# Substitutions in a nanobody modelled against a Phenylobacterium globin

The target was a globin from Phenylobacterium: MSQAADTAPKPITPYQALGEEVGVRALAEAFYDAMEREPSLAALRAMHGADLTPMKARLADFLIGWTGGPPVYSARHPGRPCVMSAHAPFPIGAEAASQWLACMKIALDEVGAEPALRKLLEPAFERMCQGLRSR

The starting nanobody binder, numbered sequentially along its chain, was: EVQLLESGGGLVQPGGSLRLSCAASGRIDKMARMAWFRQAPGKERELVSEIKRIGPIKYADSVKGRFTISRDNSKNTLYLQMNSLKPEDTAVYYCNAGRTRSGETYDYWGQGTLVTVSS

Backbone model:
């Protein structure tokens, strides 16, 4: 018996909870700022070129669609797969994948993501990272 | 270290409007949150409004629909637009900012600006 479906308020997407495009871009920016800053993320950082600016845009555009926003990644980045090997054509080792997740948790903390939003997103990011390692 | 400096307080009649500004000495786009608090005589400091780097804007129930928080990252300035002011809004208004970095949380407070709503 599902009485919630008849009277429930419309749920908001994680995209909306993040503050839409502006918020998702802030998260992507915090992600790469943490990667540049934290010594514990050195293996992950070493897999990137000197200029992280293109990577900030790519991550933001992927996350917009992934969190429930408009699916802008393929149109803005033609020729790149929509798989979250977002650092794209280079291989991801187990250490780098673990650091990717840690980096995202730091970014969520630093942008002030509410505990409920983190509880929703962190397991989803963890599953994404596991898929990157499974091939 | 970030310094916050409020301005725009003053004396206003009931029903009037004021706009408070909070100028920051550093980048406000990196703050996890910024907020306005107020403290009326004999009362505890209370949250008026909060804007986070991500997430929804919050307002105290007593000011919803009358007050609007906003920020201009290019000017490193937080604003509070106060409309339909009531004598109960009389208080010292404080700017507050919070930053989380490398697991540590840092809070910054301004000196306050007085708002008096009186006939």
């Amino acid at each position: 018996m599902s009485q919630a479906a008849d009277t429930a308020p419309k749920p908001i997407t994680p995209y909306q909870a993040l503050g839409e495009e502006v918020g998702v871009r802030a998260l992507a920016e915090a992600f790469y700022d943490a990667m540049e800053r934290e010594p514990s993320l050195a293996a992950l950082r070493a897999m990137h070129g000197a200029d992280l600016t293109p990577m900030k845009a790519r991550l933001a555009d992927f996350l917009i669609g992934w969190t429930g926003g408009p699916p802008v990644y393929s149109a803005r980045h033609p020729g790149r797969p929509c798989v979250m090997s977002a650092h794209a054509p280079f291989p991801i080792g187990a250490e780098a994948a673990s650091q990717w997740l840690a980096c995202m948790k730091i970014a969520l903390d630093e942008v002030g993501a509410e505990p409920a939003l983190r509880k929703l997103l962190e397991p989803a990011f963890e599953r994404m990272c596991q898929g990157l390692r499974s091939r | 270290e970030v310094q916050l400096l409020e301005s725009g307080g003053g004396l206003v009649q009931p029903g009037g409007s004021l706009r408070l500004s909070c100028a920051a000495s550093g980048r406000i786009d990196k703050m996890a949150r910024m907020a306005w608090f107020r403290q009326a005589p004999g009362k505890e400091r209370e949250l008026v409004s909060e804007i986070k780097r991500i997430g929804p804007i919050k307002y105290a129930d007593s000011v919803k629909g009358r007050f609007t928080i906003s920020r201009d990252n290019s000017k490193n300035t937080l604003y509070l637009q106060m409309n339909s002011l009531k004598p109960e809004d009389t208080a010292v208004y404080y700017c507050n900012a919070g930053r989380t970095r490398s697991g540590e949380t840092y809070d910054y407070w301004g000196q306050g600006t007085l708002v008096t709503v009186s006939s």

All structures and binding effects described here were computed, and none should be taken as an experimental observation.

## 1. G103P

The predicted consequence of G103P was greatly weakened binding. In the starting design, which served as the first reference, G103 of the binder's CDR3 only grazed target D109, yet the mutant could not be placed reliably on the globin. So marginal a contact hardly explained the loss. Proline restricts the backbone and may have excluded a loop conformation open to glycine.

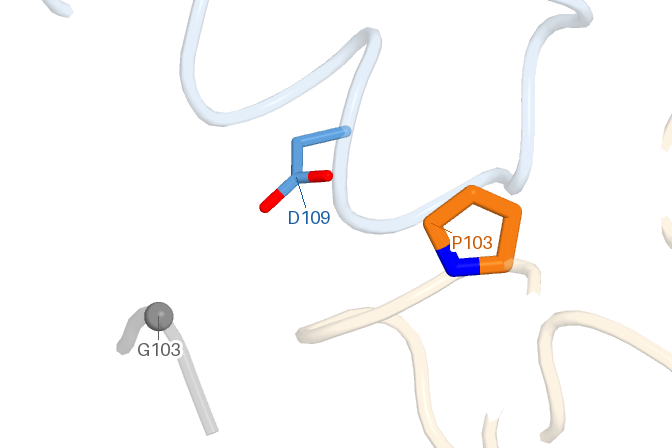
G103P laid onto the reference pose near target D109, with the old side chain gray, the new one orange and target residues blue. The close-ups each come from a single predicted structure, whose polar contacts are dashed; the text follows the consensus of the predictions, so the two can differ.

## 2. I54D

What I54D did to predicted binding was to weaken it severely. Binder I54, in CDR2, had rested against a largely nonpolar patch formed by target L18, G23, V111 and A113. With aspartate, no credible complex emerged. Burying a carboxylate strips it of water, and this patch probably offered little in compensation.

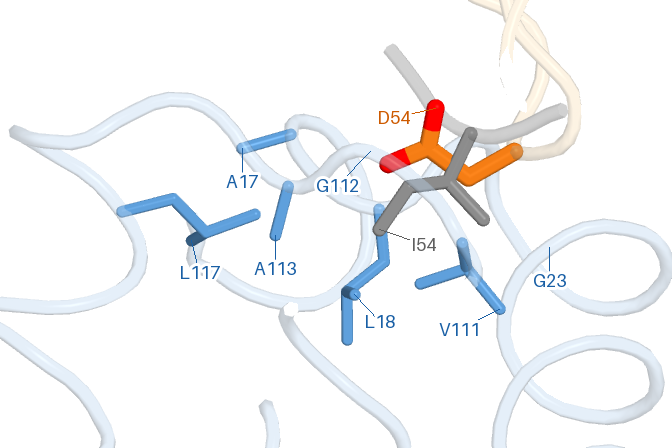
I54D superimposed on the reference pose, with target L18, G23, V111 and A113 among the residues drawn.

## 3. A32W

A32W, within the binder's CDR1, strongly disfavored binding in the model. The alanine had lain in glancing contact with target E110, V111 and G112, whereas the tryptophan mutant had no dependable pose. A gap that accommodated a methyl group was presumably too narrow for an indole ring.

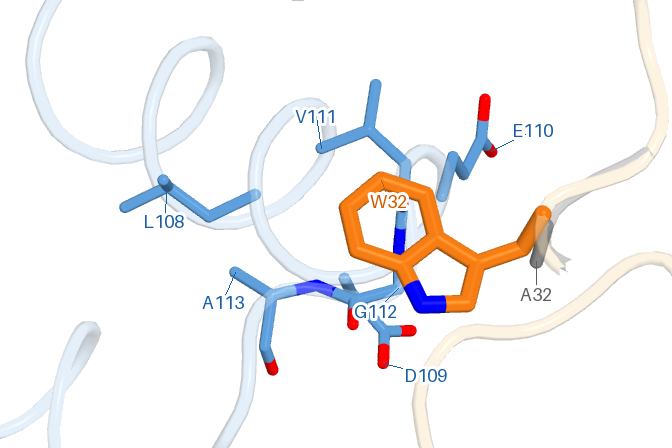
A32W laid onto the reference pose beside target residues L108 to A113.

## 4. G103S

G103S was predicted to be highly unfavorable for binding. Where binder G103 had brushed target D109, even the small serine left the complex without a trustworthy arrangement. Since serine and proline both failed, the position seemed to require glycine itself, either for its backbone freedom or for its lack of a side chain.

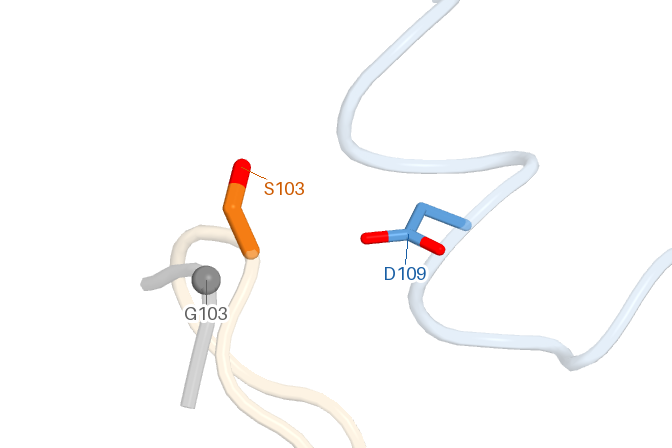
Close-up of G103S with target D109.

## 5. T100I

For T100I against the globin, the prediction was favorable. Threonine and isoleucine at this CDR3 position both packed against target D109 and E110, so the gain involved no new partner. Isoleucine keeps the β-branched shape of threonine but replaces the hydroxyl with hydrocarbon, which may have covered the nonpolar portions of these acidic helix residues better. The mutant became the reference.

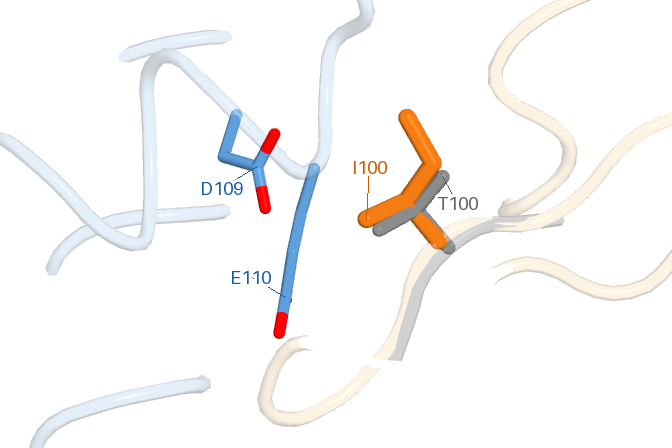
T100I alongside target D109 and E110.

## 6. I54V

The computed consequence of I54V was strengthened binding. Binder V54 retained the packing of isoleucine against target L18, G23, V111 and A113, and added a hydrogen bond between its own backbone and that of V111. Removing one carbon plausibly let CDR2 settle closer while keeping a branched, nonpolar side chain on the patch. I54V was carried forward with T100I.

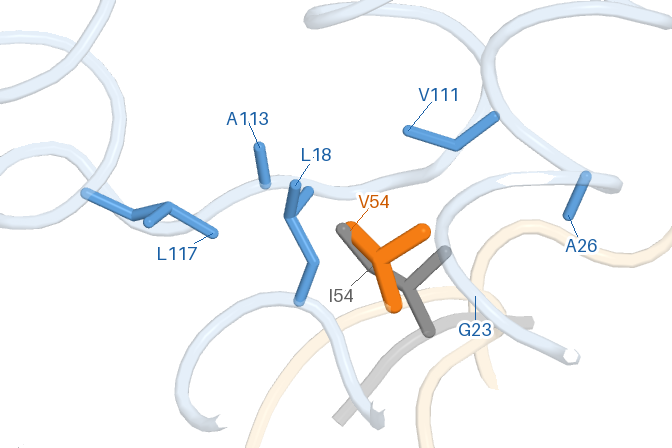
I54V amid target L18, G23, A26, V111, A113 and L117.

## 7. V54E

The effect of V54E on modelled binding was to weaken it drastically. The binder's valine had supplied both nonpolar packing and the backbone bond to target V111, but glutamate yielded no convincing bound structure. The result echoed I54D and suggested that a longer side chain did not make a negative charge acceptable on this patch.

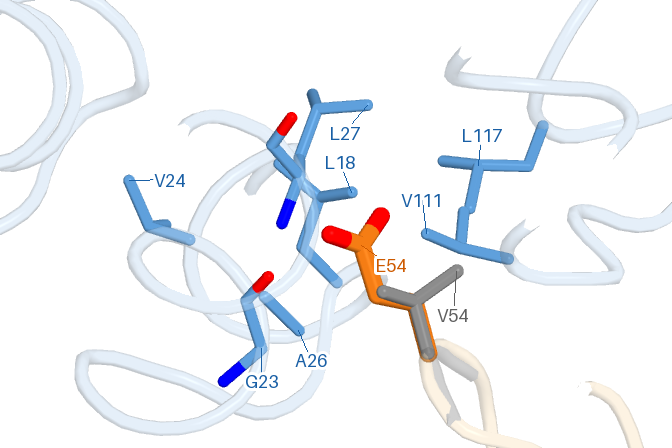
V54E superimposed on the reference pose, with target L18, G23, V111 and neighboring residues.

## 8. K52R

K52R, within CDR2, favored predicted binding to the target. Binder K52 had donated a hydrogen bond to the backbone of target G112, and had both packed against and formed a salt bridge with E114. Arginine made the same contacts. Its longer reach and planar guanidinium group may have served both loop residues with better geometry. K52R joined T100I and I54V in the reference.

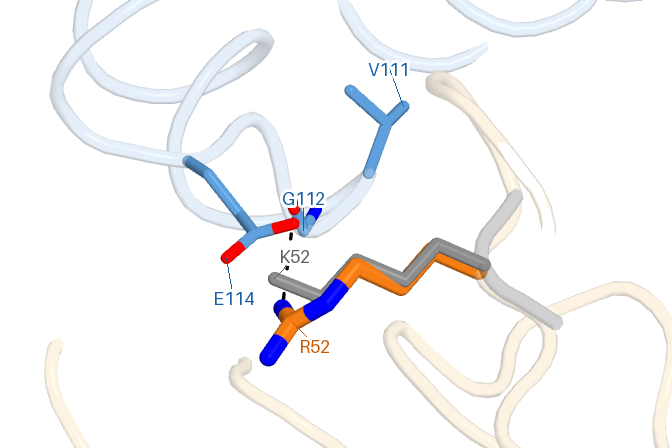
K52R next to target V111, G112 and E114.

## 9. S102K

S102K was computed to be unfavorable for binding. In the reference, S102 of CDR3 formed hydrogen bonds with target R37 and E38, and a backbone hydrogen bond with E110. Lysine kept only the last of these, and the backbone bond between binder V54 and target V111 also disappeared. The short hydroxyl side chain apparently fitted where a long, charged one could not substitute.

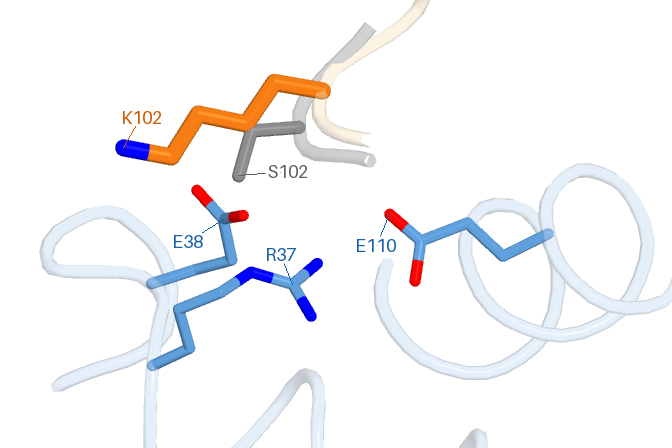
S102K with target R37, E38 and E110.

## 10. G98L

For G98L against the globin, the model indicated essentially no effect. Neither glycine nor leucine at this CDR3 position touched the target consistently. Elsewhere, binder V54 lost its packing on target A113, and binder G55 lost a backbone hydrogen bond to target L18. The contacts did not explain why these losses carried no evident cost, and the substitution was not retained.

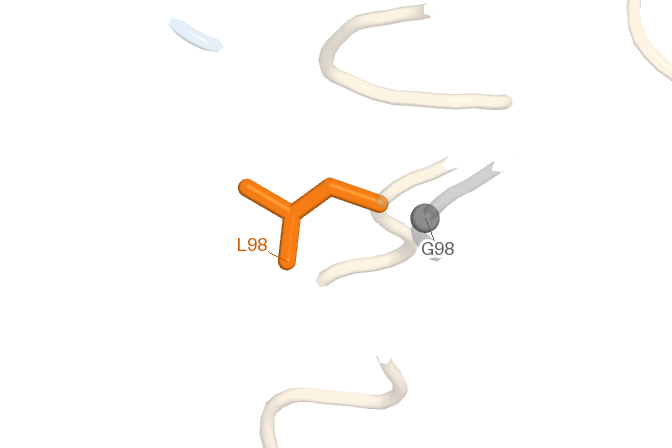
G98L, with no target residue near enough to be drawn.

## 11. G55L

The expected consequence of G55L was much weaker binding. Binder G55, in CDR2, had been hydrogen bonded backbone to backbone with target L18, and with leucine the model found no reliable way to seat the nanobody. Such a close main-chain approach probably left little room for a side chain, or depended on backbone angles that favor glycine.

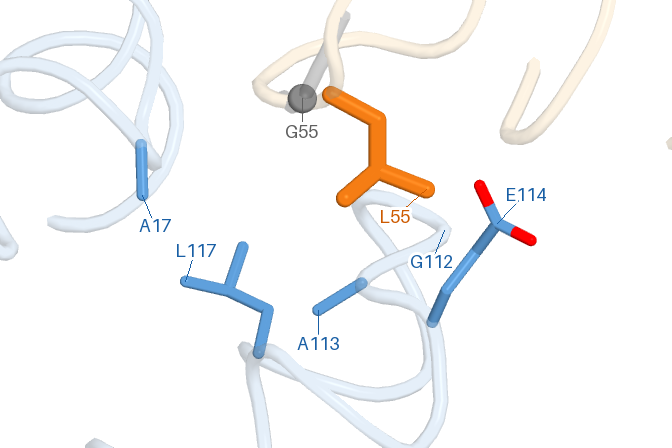
G55L laid onto the reference pose near target A17, G112, A113, E114 and L117.

## 12. R53K

What R53K did to binding, as predicted, was to weaken it. Binder R53, in CDR2, packed against target V111, and lysine kept that contact while also reaching A26. Positive charge was conserved and no contact was lost, so the contacts did not account for the decline. The particular shape of arginine may have mattered.

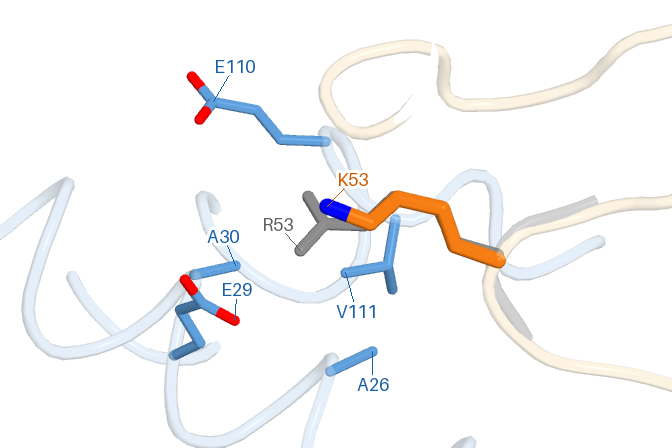
R53K among target A26, E29, A30, E110 and V111.

## 13. R52H

R52H, in the binder's CDR2, heavily disfavored binding in the prediction. Arginine had engaged the backbone of target G112 and the side chain of E114, whereas histidine made no persistent contact and the nanobody shifted on the globin. Being shorter and mostly uncharged at neutral pH, histidine probably could not provide the anchor that lysine and arginine had supplied.

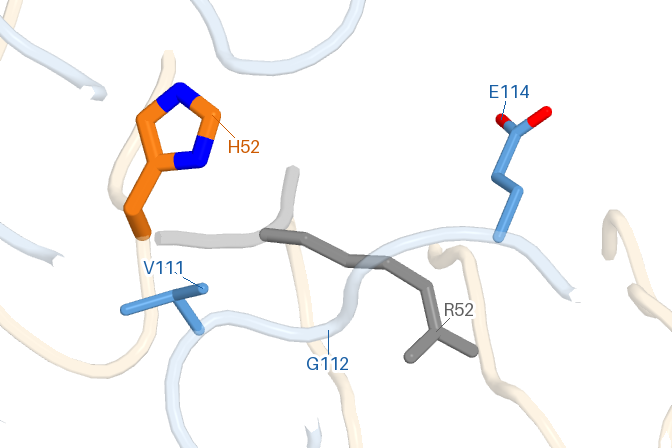
R52H in the vicinity of target V111, G112 and E114.

## 14. I100L

I100L was unfavorable for modelled binding. Binder I100 had packed against both D109 and E110 of the target, but leucine touched only D109. The two side chains are isomers, which pointed to shape as the cause. Threonine and isoleucine, which branch at the β-carbon, both contacted E110, whereas leucine branches one carbon farther out.

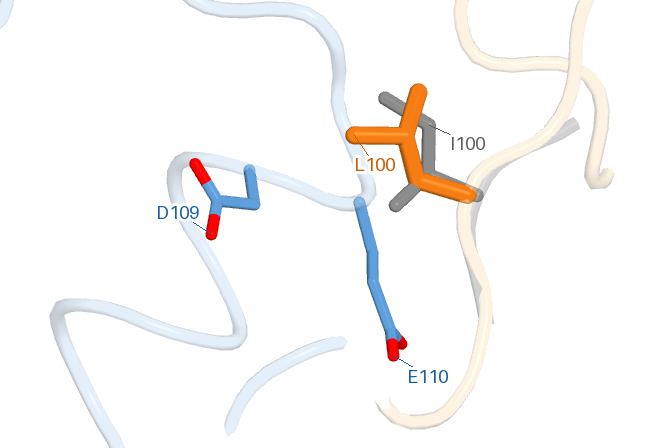
I100L beside target D109 and E110.

## 15. R52Y

For R52Y against the globin, the computed effect was very unfavorable. In place of the complex in which binder R52 held target G112 and E114, the mutant gave no well-defined pose. Tyrosine can donate a hydrogen bond but cannot form a salt bridge. Together with histidine, it suggested that a ring was a poor replacement for a long, flexible, positively charged side chain.

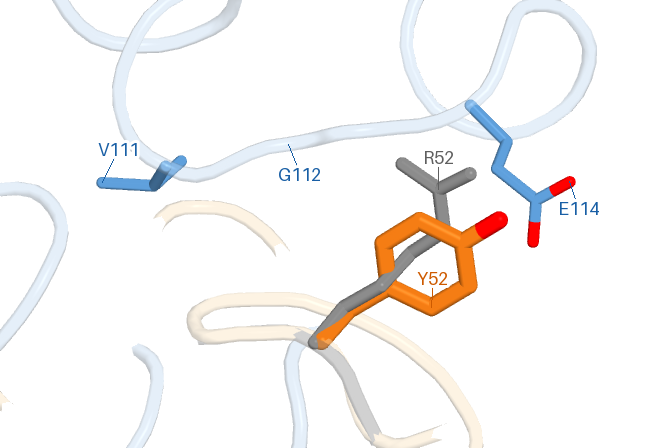
R52Y superimposed on the reference pose near target V111, G112 and E114.

## 16. S102Q

The modelled consequence of S102Q was weakened binding. Like lysine, glutamine at binder position 102 preserved the backbone hydrogen bond to target E110 but lost those that serine made with R37 and E38. Because glutamine is neutral and can both donate and accept hydrogen bonds, excess length seemed a likelier common cause than charge.

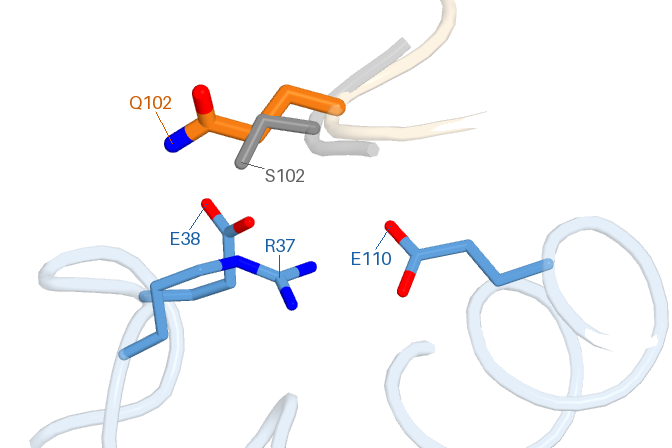
S102Q shown with target R37, E38 and E110.

## 17. R53W

What R53W did to predicted binding was to weaken it sharply. Tryptophan extended the contact of binder R53 with target V111 to include A26 and E110. However, binder V54 no longer packed against target A113, and binder G55 lost its backbone bond to target L18. The indole may have displaced the neighboring part of CDR2, although G98L had tolerated the same losses, so they were not a full explanation. As with lysine, touching more of the target brought no benefit.

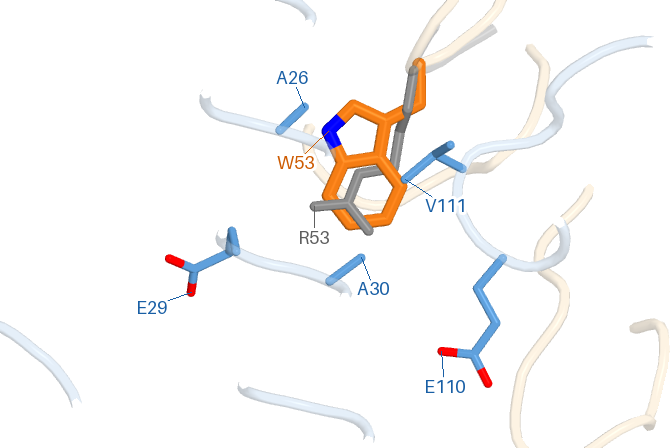
R53W surrounded by target A26, E29, A30, E110 and V111.

## 18. V54P

V54P, within CDR2, was predicted to disfavor binding severely. Binder V54 had packed against the nonpolar patch and joined its backbone to that of target V111, but the proline mutant could not be positioned with any certainty. Although nonpolar, proline lacks an amide hydrogen and constrains the main chain, either of which could have disrupted this close fit.

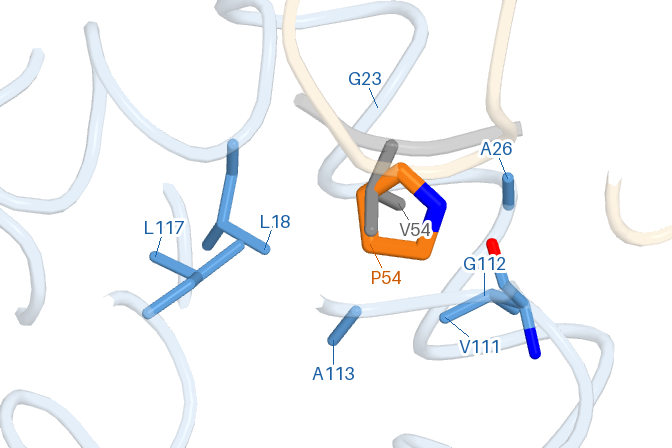
V54P laid onto the reference pose, with target L18, G23, V111, A113 and nearby residues.

## The final design and the preferences of the target

The best design overall was K52R/I54V/T100I. Its predicted binding was far better than that of the starting nanobody, although the interface was modelled with only moderate confidence.

Its sequence was: EVQLLESGGGLVQPGGSLRLSCAASGRIDKMARMAWFRQAPGKERELVSEIRRVGPIKYADSVKGRFTISRDNSKNTLYLQMNSLKPEDTAVYYCNAGRIRSGETYDYWGQGTLVTVSS

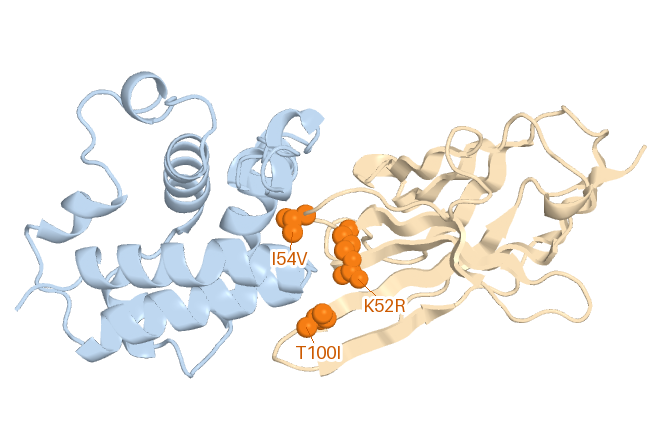
The final complex, with the target pale blue, the binder pale orange and the side chains that differ from the start as orange spheres.

In CDR2, the predictions favored a small, branched, nonpolar residue at binder position 54, valine more than isoleucine, against target L18, G23, V111 and A113. They favored glycine at position 55, whose backbone bonded to target L18. Position 52 called for a long positive side chain, preferably arginine, to engage target G112 and E114, and arginine was also preferred at position 53, against target V111.

In CDR3, the predictions favored isoleucine at binder position 100 for packing on target D109 and E110, serine at 102 for hydrogen bonds with target R37 and E38, and glycine at 103. Salt bridges from binder K30 to target D33 and from binder K58 to target E114 also belonged to the final interface but were not tested. Neither were the like-charge approaches of binder E50 to target E114 and of binder R101 to target R37, on which it also packed.

The changes to avoid, according to the predictions, were acids or proline at binder position 54, aromatic rings at 32, 52 or 53, lysine at 53, leucine at 100, long side chains at 102, and replacement of the glycines at 55 and 103. Overall, the modelled globin surface favored close backbone approach and well-fitted side chains over added bulk.